# Refining a minibinder against a DUF3597 protein

The target was a DUF3597 domain-containing protein from Verrucomicrobiae. Its binding site spanned helices and adjoining loops, where charged and polar residues lay among a few hydrophobic ones.

Target sequence: MSKFSQLMGRISGKTEEAVAEDSTSPVADMDVAARLTALAGENTEELDWKRSIVDLLKLVGMDTSYGARKELALELGYLQAEIDSKGSAEMNLWLHGEVLKKLVENGATVPAELLG

Starting minibinder, 92 residues: DELERFARETVEKIVEEVLEDAPGVSKSFVEKLKEKYVEKLKKDLLLLERIAEEDEGMSARLFRLLRREAISDVKDEIKEEVHEYVEKNQSQ

The binder faced the site with helix 2, helix 3 and the loop between them. Each trial was made from, and compared with, the best design so far, called the baseline. All structures and outcomes here are computed predictions, plausible but untested by experiment.

## Trial 1: L65K and D76Y

With L65K and D76Y in helix 3, the design was expected to be a stronger binder. L65 had only grazed target S52 and D55, whereas lysine formed a salt bridge with that aspartate. Y76 packed against target Y66, which D76 had scarcely reached. Either charge pairing or aromatic packing could explain the gain, and both substitutions entered the baseline.

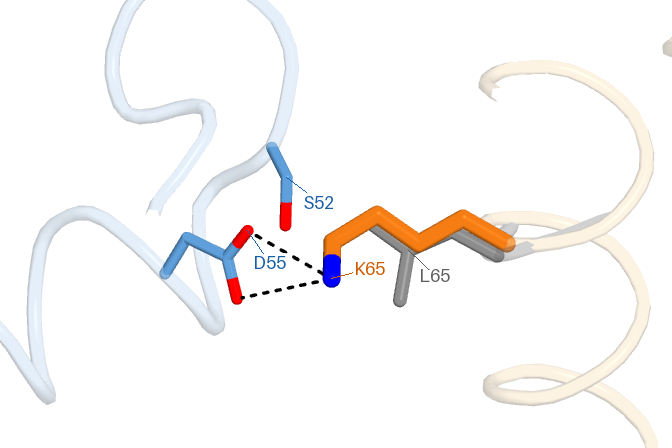
L65K beside target S52 and D55, with the old side chain gray, the new one orange and target residues blue. These views use one predicted model apiece and draw its polar contacts as dashes; a bond that most other predictions lack is treated as absent in the text.

## Trial 2: D44G and E69D

D44G and E69D were expected to give a weaker binder. In helix 2, D44 had hydrogen-bonded to the backbone of target S88, A89 and E90, a typical role for aspartate at the start of a target helix. Glycine lost these bonds. In helix 3, shortening E69 removed its hydrogen bond to target S52 and loosened its contact with target V54. Either loss may have mattered, and the baseline stood.

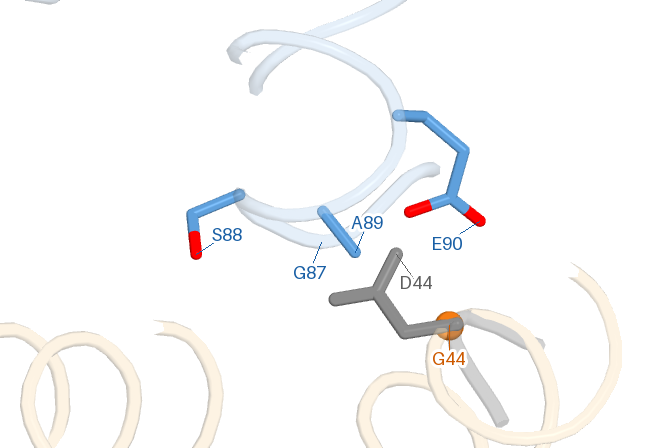
D44G beside target G87, S88, A89 and E90.

## Trial 3: D44E and L62M

The variant carrying D44E and L62M was expected to be a far weaker binder. E44 kept the aspartate's backbone bonds, and M62 in helix 3 rested against target D48 as well as R51. However, binder K40 and K43 lost their hydrogen bonds to the backbone of target I83 and S85. The longer glutamate may have displaced helix 2, but the contacts did not clearly explain so large a decline. Neither substitution was kept.

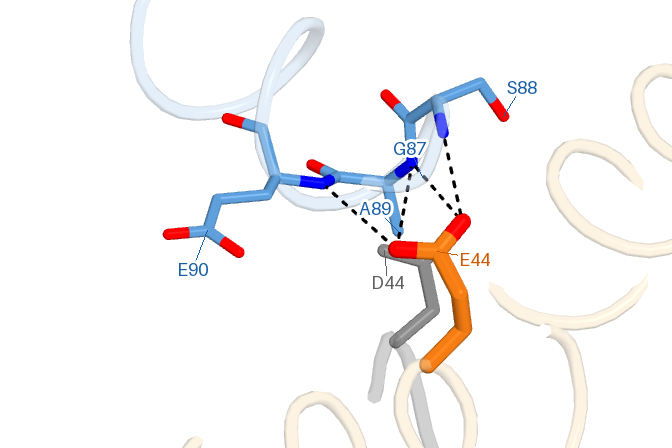
D44E beside target G87, S88, A89 and E90.

## Trial 4: I51E, D73Q and E77K

Together, I51E, D73Q and E77K were expected to make a much weaker binder, and were discarded. No reliable binding arrangement emerged, leaving only the old contacts as clues. D73 had formed a salt bridge with target R69 and a hydrogen bond with target S88, E77 had bonded to target Y66, and I51 had lain near target L93. Neutralizing D73, reversing the charge at 77 or placing an acid beside leucine could each have contributed.

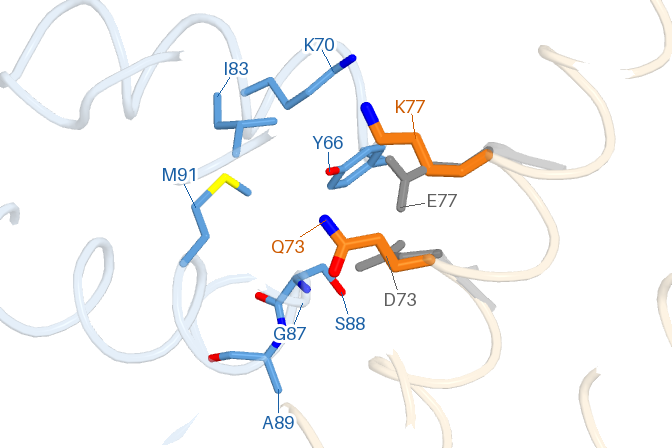
D73Q and E77K laid onto the earlier design's pose, near target Y66, K70 and S88.

## Trial 5: Y76D and E77Q

Y76D and E77Q left the expected binding strength about unchanged. Restoring aspartate at 76 removed its packing against target Y66, while Q77 preserved the hydrogen bond to that tyrosine. Binder R61 also gained a salt bridge with target E46. Unless that bridge masked a loss, neither the ring at 76 nor the charge at 77 seemed essential. The baseline was retained.

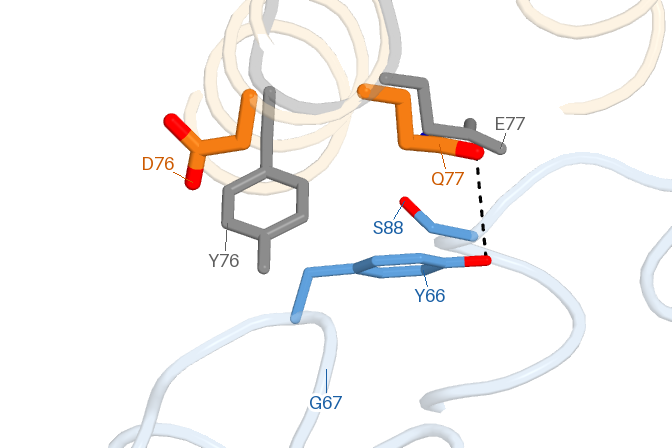
Y76D and E77Q near target Y66, G67 and S88.

## Trial 6: K43G and D44G

With K43G and D44G in helix 2, the binder was expected to be about as strong as the baseline, which stayed in place. The side-chain bonds to the target backbone disappeared, but G44 used its own backbone to bond with target E90. New packing also appeared, including binder I51 against target L93. These contacts may have compensated for the missing side chains.

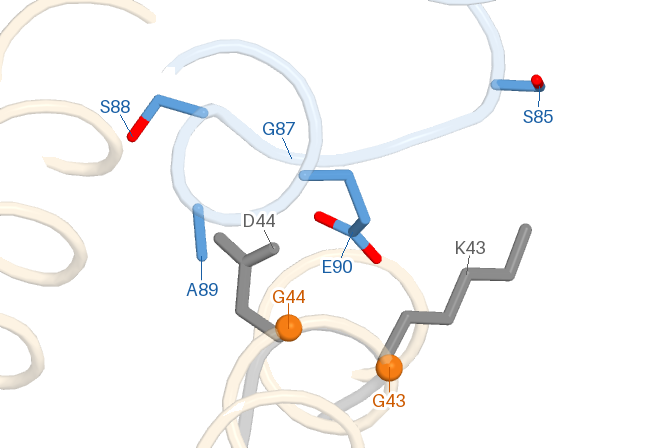
K43G and D44G near target S85 and G87 through E90.

## Trial 7: E69Y and D73E

A far weaker binder was expected from E69Y and D73E, and neither was adopted. The variant could not be placed on the target with confidence. Tyrosine may have been too bulky beside target S52 and V54, or glutamate too long to reproduce the bonds from D73 to target R69 and S88. Preserving a charge does not necessarily preserve its geometry.

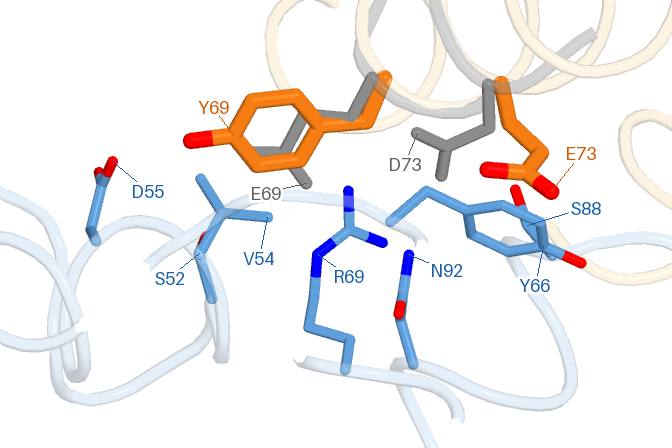
E69Y and D73E laid onto the earlier design's pose, near target S52, V54, R69 and S88.

## Trial 8: M58L and L62R

M58L in the loop and L62R in helix 3 were expected to yield a binder of similar strength. L58 made no lasting contact. R62 formed a salt bridge with target D48 and bonded to the backbone of target R51, but also brought its positive charge near that arginine. Repulsion, along with contacts lost by binder L48 and E69, may have cancelled the benefit. The baseline did not change.

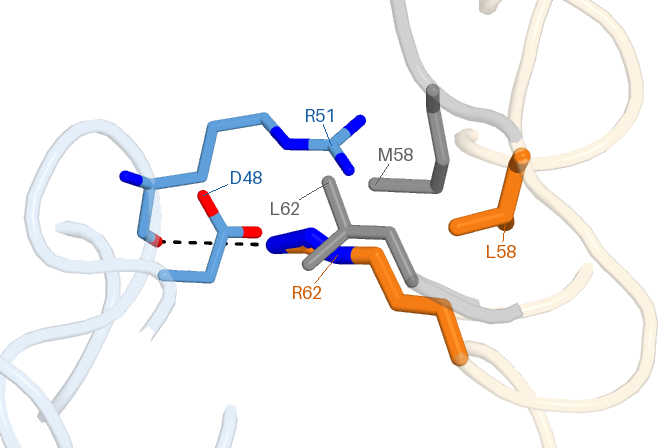
M58L and L62R beside target D48 and R51.

## Trial 9: M58I and E69Q

The design bearing M58I and E69Q was expected to be a stronger binder. Like methionine, I58 only brushed target R51. Q69 gave up the hydrogen bond to target S52 but still packed against V54, and it no longer held a negative charge near target D55. Relief of that repulsion was a plausible cause, though not an isolated one. Binder R61 and K65 also gained bonds to target E46, and L62 packed against target D48. Both substitutions were carried forward.

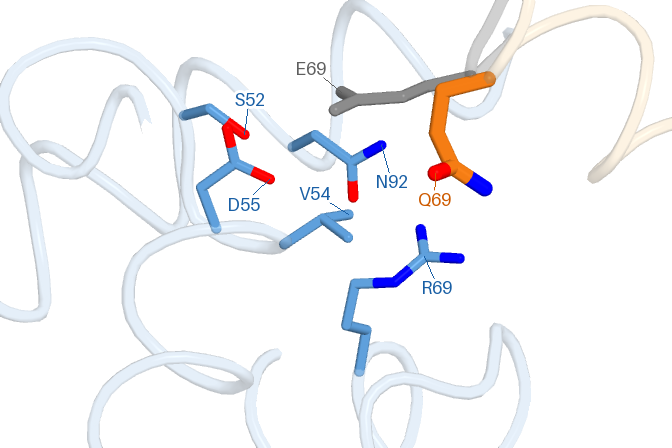
E69Q among target S52, V54, D55, R69 and N92.

## Trial 10: K43G, L48I and Y85F

Combining K43G, L48I and Y85F was expected to produce a much weaker binder, so the baseline stood. No dependable pose was found. Previously, K43 had bonded to the backbone of target S85, L48 had packed against target A89, and Y85 had made no consistent contact. Since K43G had been tolerated in trial 6, altered branching at 48 or an effect on the binder's fold was possible, but the cause remained unresolved.

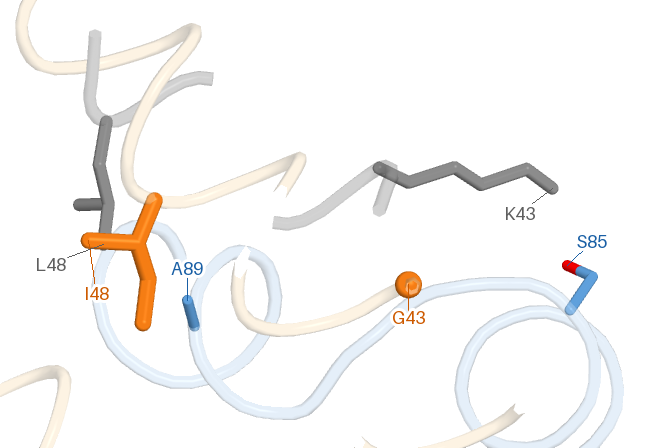
K43G and L48I with target S85 and A89.

## Trial 11: K40I and D44G

K40I and D44G, both in helix 2, were expected to make the binder far weaker. Hydrogen bonds from binder K40, K43 and D44 to the target backbone between I83 and E90 all disappeared. Unlike in trial 6, G44 formed no replacement bond. Losing this whole polar attachment probably outweighed the contacts gained elsewhere, and the pair was dropped.

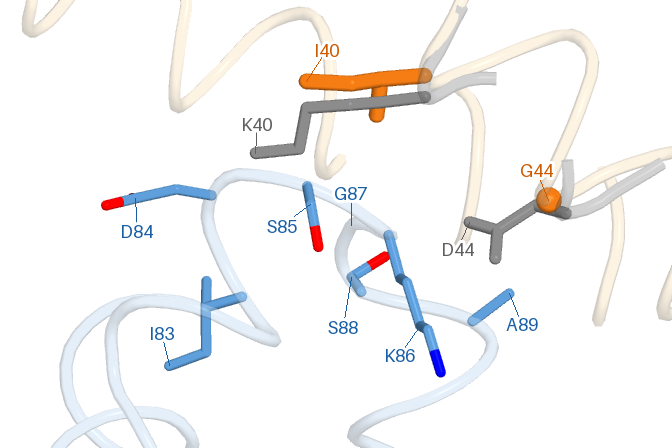
K40I and D44G along target I83 through A89.

## Trial 12: K40I and F63A

Pairing K40I with F63A gave a binder expected to be neither stronger nor weaker. I40 lost the bond to target I83 but packed against S85, while position 63 in helix 3 had no stable target contact before or after. The contrast with trial 11 suggested that K40 could be spared while D44 held the target backbone. Neither substitution was retained.

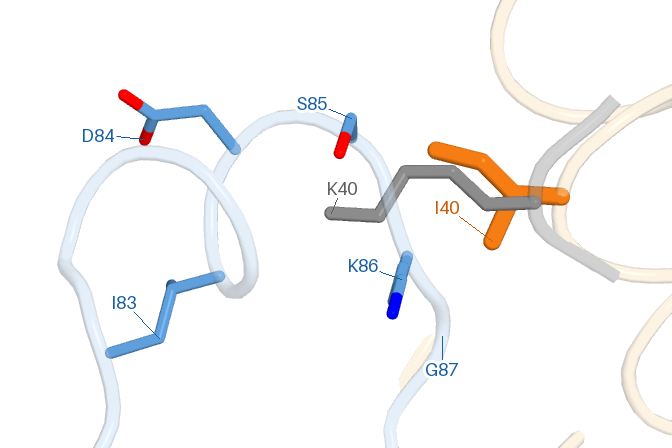
K40I along target I83 through G87.

## Trial 13: K36Y and L47M

With K36Y and L47M in helix 2, a weaker binder was expected. Y36 gained a hydrogen bond to the backbone of target D84, and M47 added target A89 to leucine's contacts with E90 and L93. On helix 3, however, L62 and K65 lost their hold on target D48, and K65 its bond to target E46. Gains on one helix may have come at the other's expense. The baseline was kept.

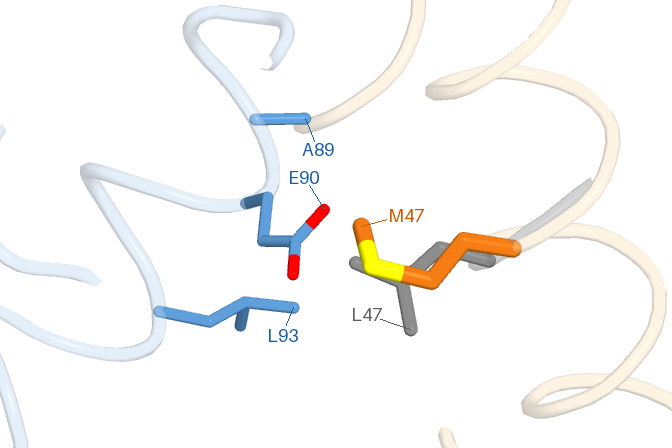
L47M against target A89, E90 and L93.

## Trial 14: L47R and D73I

L47R and D73I were expected to give a far weaker binder and were set aside. The binder adopted a different pose, with R47 near the like charge of target R51 and I73 against target K50 and R51. Isoleucine could not replace the polar bonds of D73, and arginine may have fitted poorly beside target L93. Either could have unseated the original arrangement.

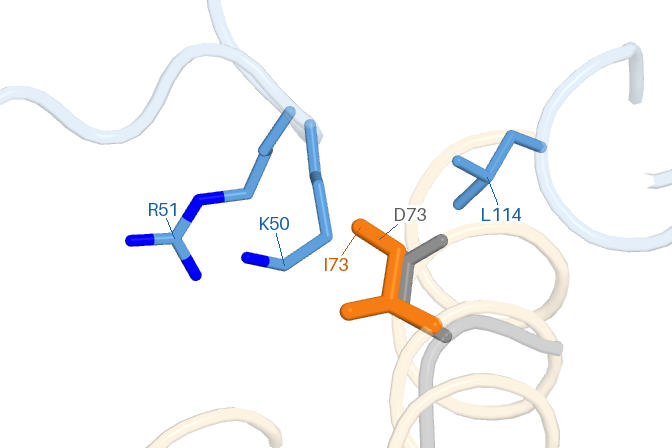
D73I near target K50, R51 and L114, with the old binder laid onto the new pose.

## Trial 15: S59T, L62I and E77A

The combination of S59T, L62I and E77A was expected to be a stronger binder and became the baseline. The substituted residues offered little explanation: T59 in the loop made no persistent contact, I62 packed against target D48 but no longer R51, and A77 lost the hydrogen bond to target Y66. A small change in overall fit may have helped, since binder K40 gained a bond to the backbone of target D84 and binder I51 settled against target L93.

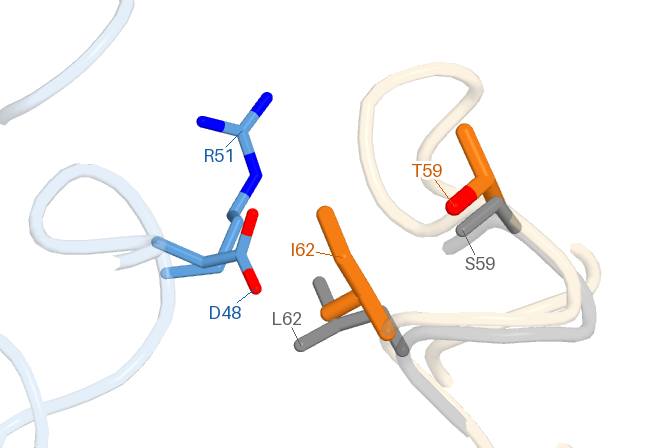
S59T and L62I near target D48 and R51.

## Trial 16: L45F and E49R

After L45F and E49R in helix 2, the binder was expected to be about equally strong. Neither position engaged the target steadily, before or after. Binder D73 gained a hydrogen bond to target N92, and binder E80 a salt bridge with target K70, without evident benefit. The baseline remained.

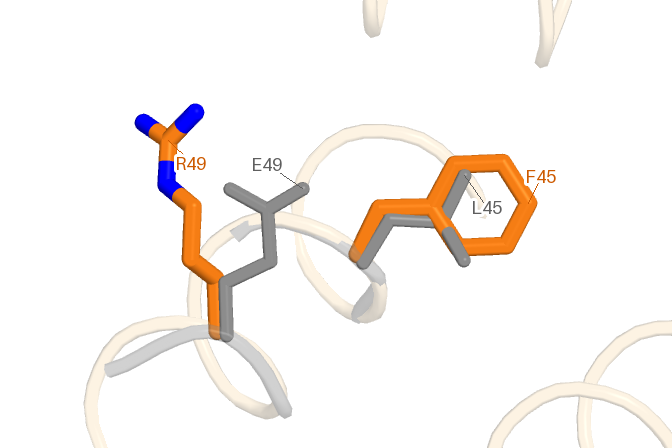
L45F and E49R, with no target residue close enough to be drawn.

## The final design

The best design came from trial 15 and was expected to be a far stronger binder than the starting one, with a confidently predicted interface. It carried M58I, S59T, L62I, L65K, E69Q, D76Y and E77A.

Final sequence: DELERFARETVEKIVEEVLEDAPGVSKSFVEKLKEKYVEKLKKDLLLLERIAEEDEGITARIFRKLRRQAISDVKYAIKEEVHEYVEKNQSQ

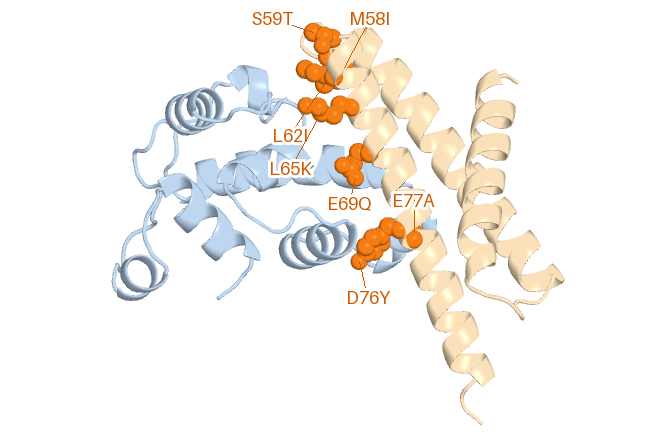
The final complex, with the target pale blue, the binder pale orange and side chains that differ from the start as orange spheres.

## What this target wants from a binder

On binder helix 2, the predictions favored polar side chains that reached the target backbone: K40 at target I83 and D84, and the short acid D44 at target S88 through E90. Beside them, aliphatic L47, L48 and I51 covered target A89, E90 and L93. In the binder loop, D55 and I58 met target R51.

On helix 3, they favored complementary charge. Binder R61 and K65 faced the acidic patch of target E46, D48 and D55, supported by packing from I62 and a neutral Q69. Binder D73 paired with target R69 and S88, while Y76 added apparently dispensable packing against target Y66.

The predictions argued against replacing D73, lengthening D44, removing K40 and D44 together, or placing an acid or a bulky ring at binder position 69. Because substitutions always came in groups, these preferences remained inferences about individual positions.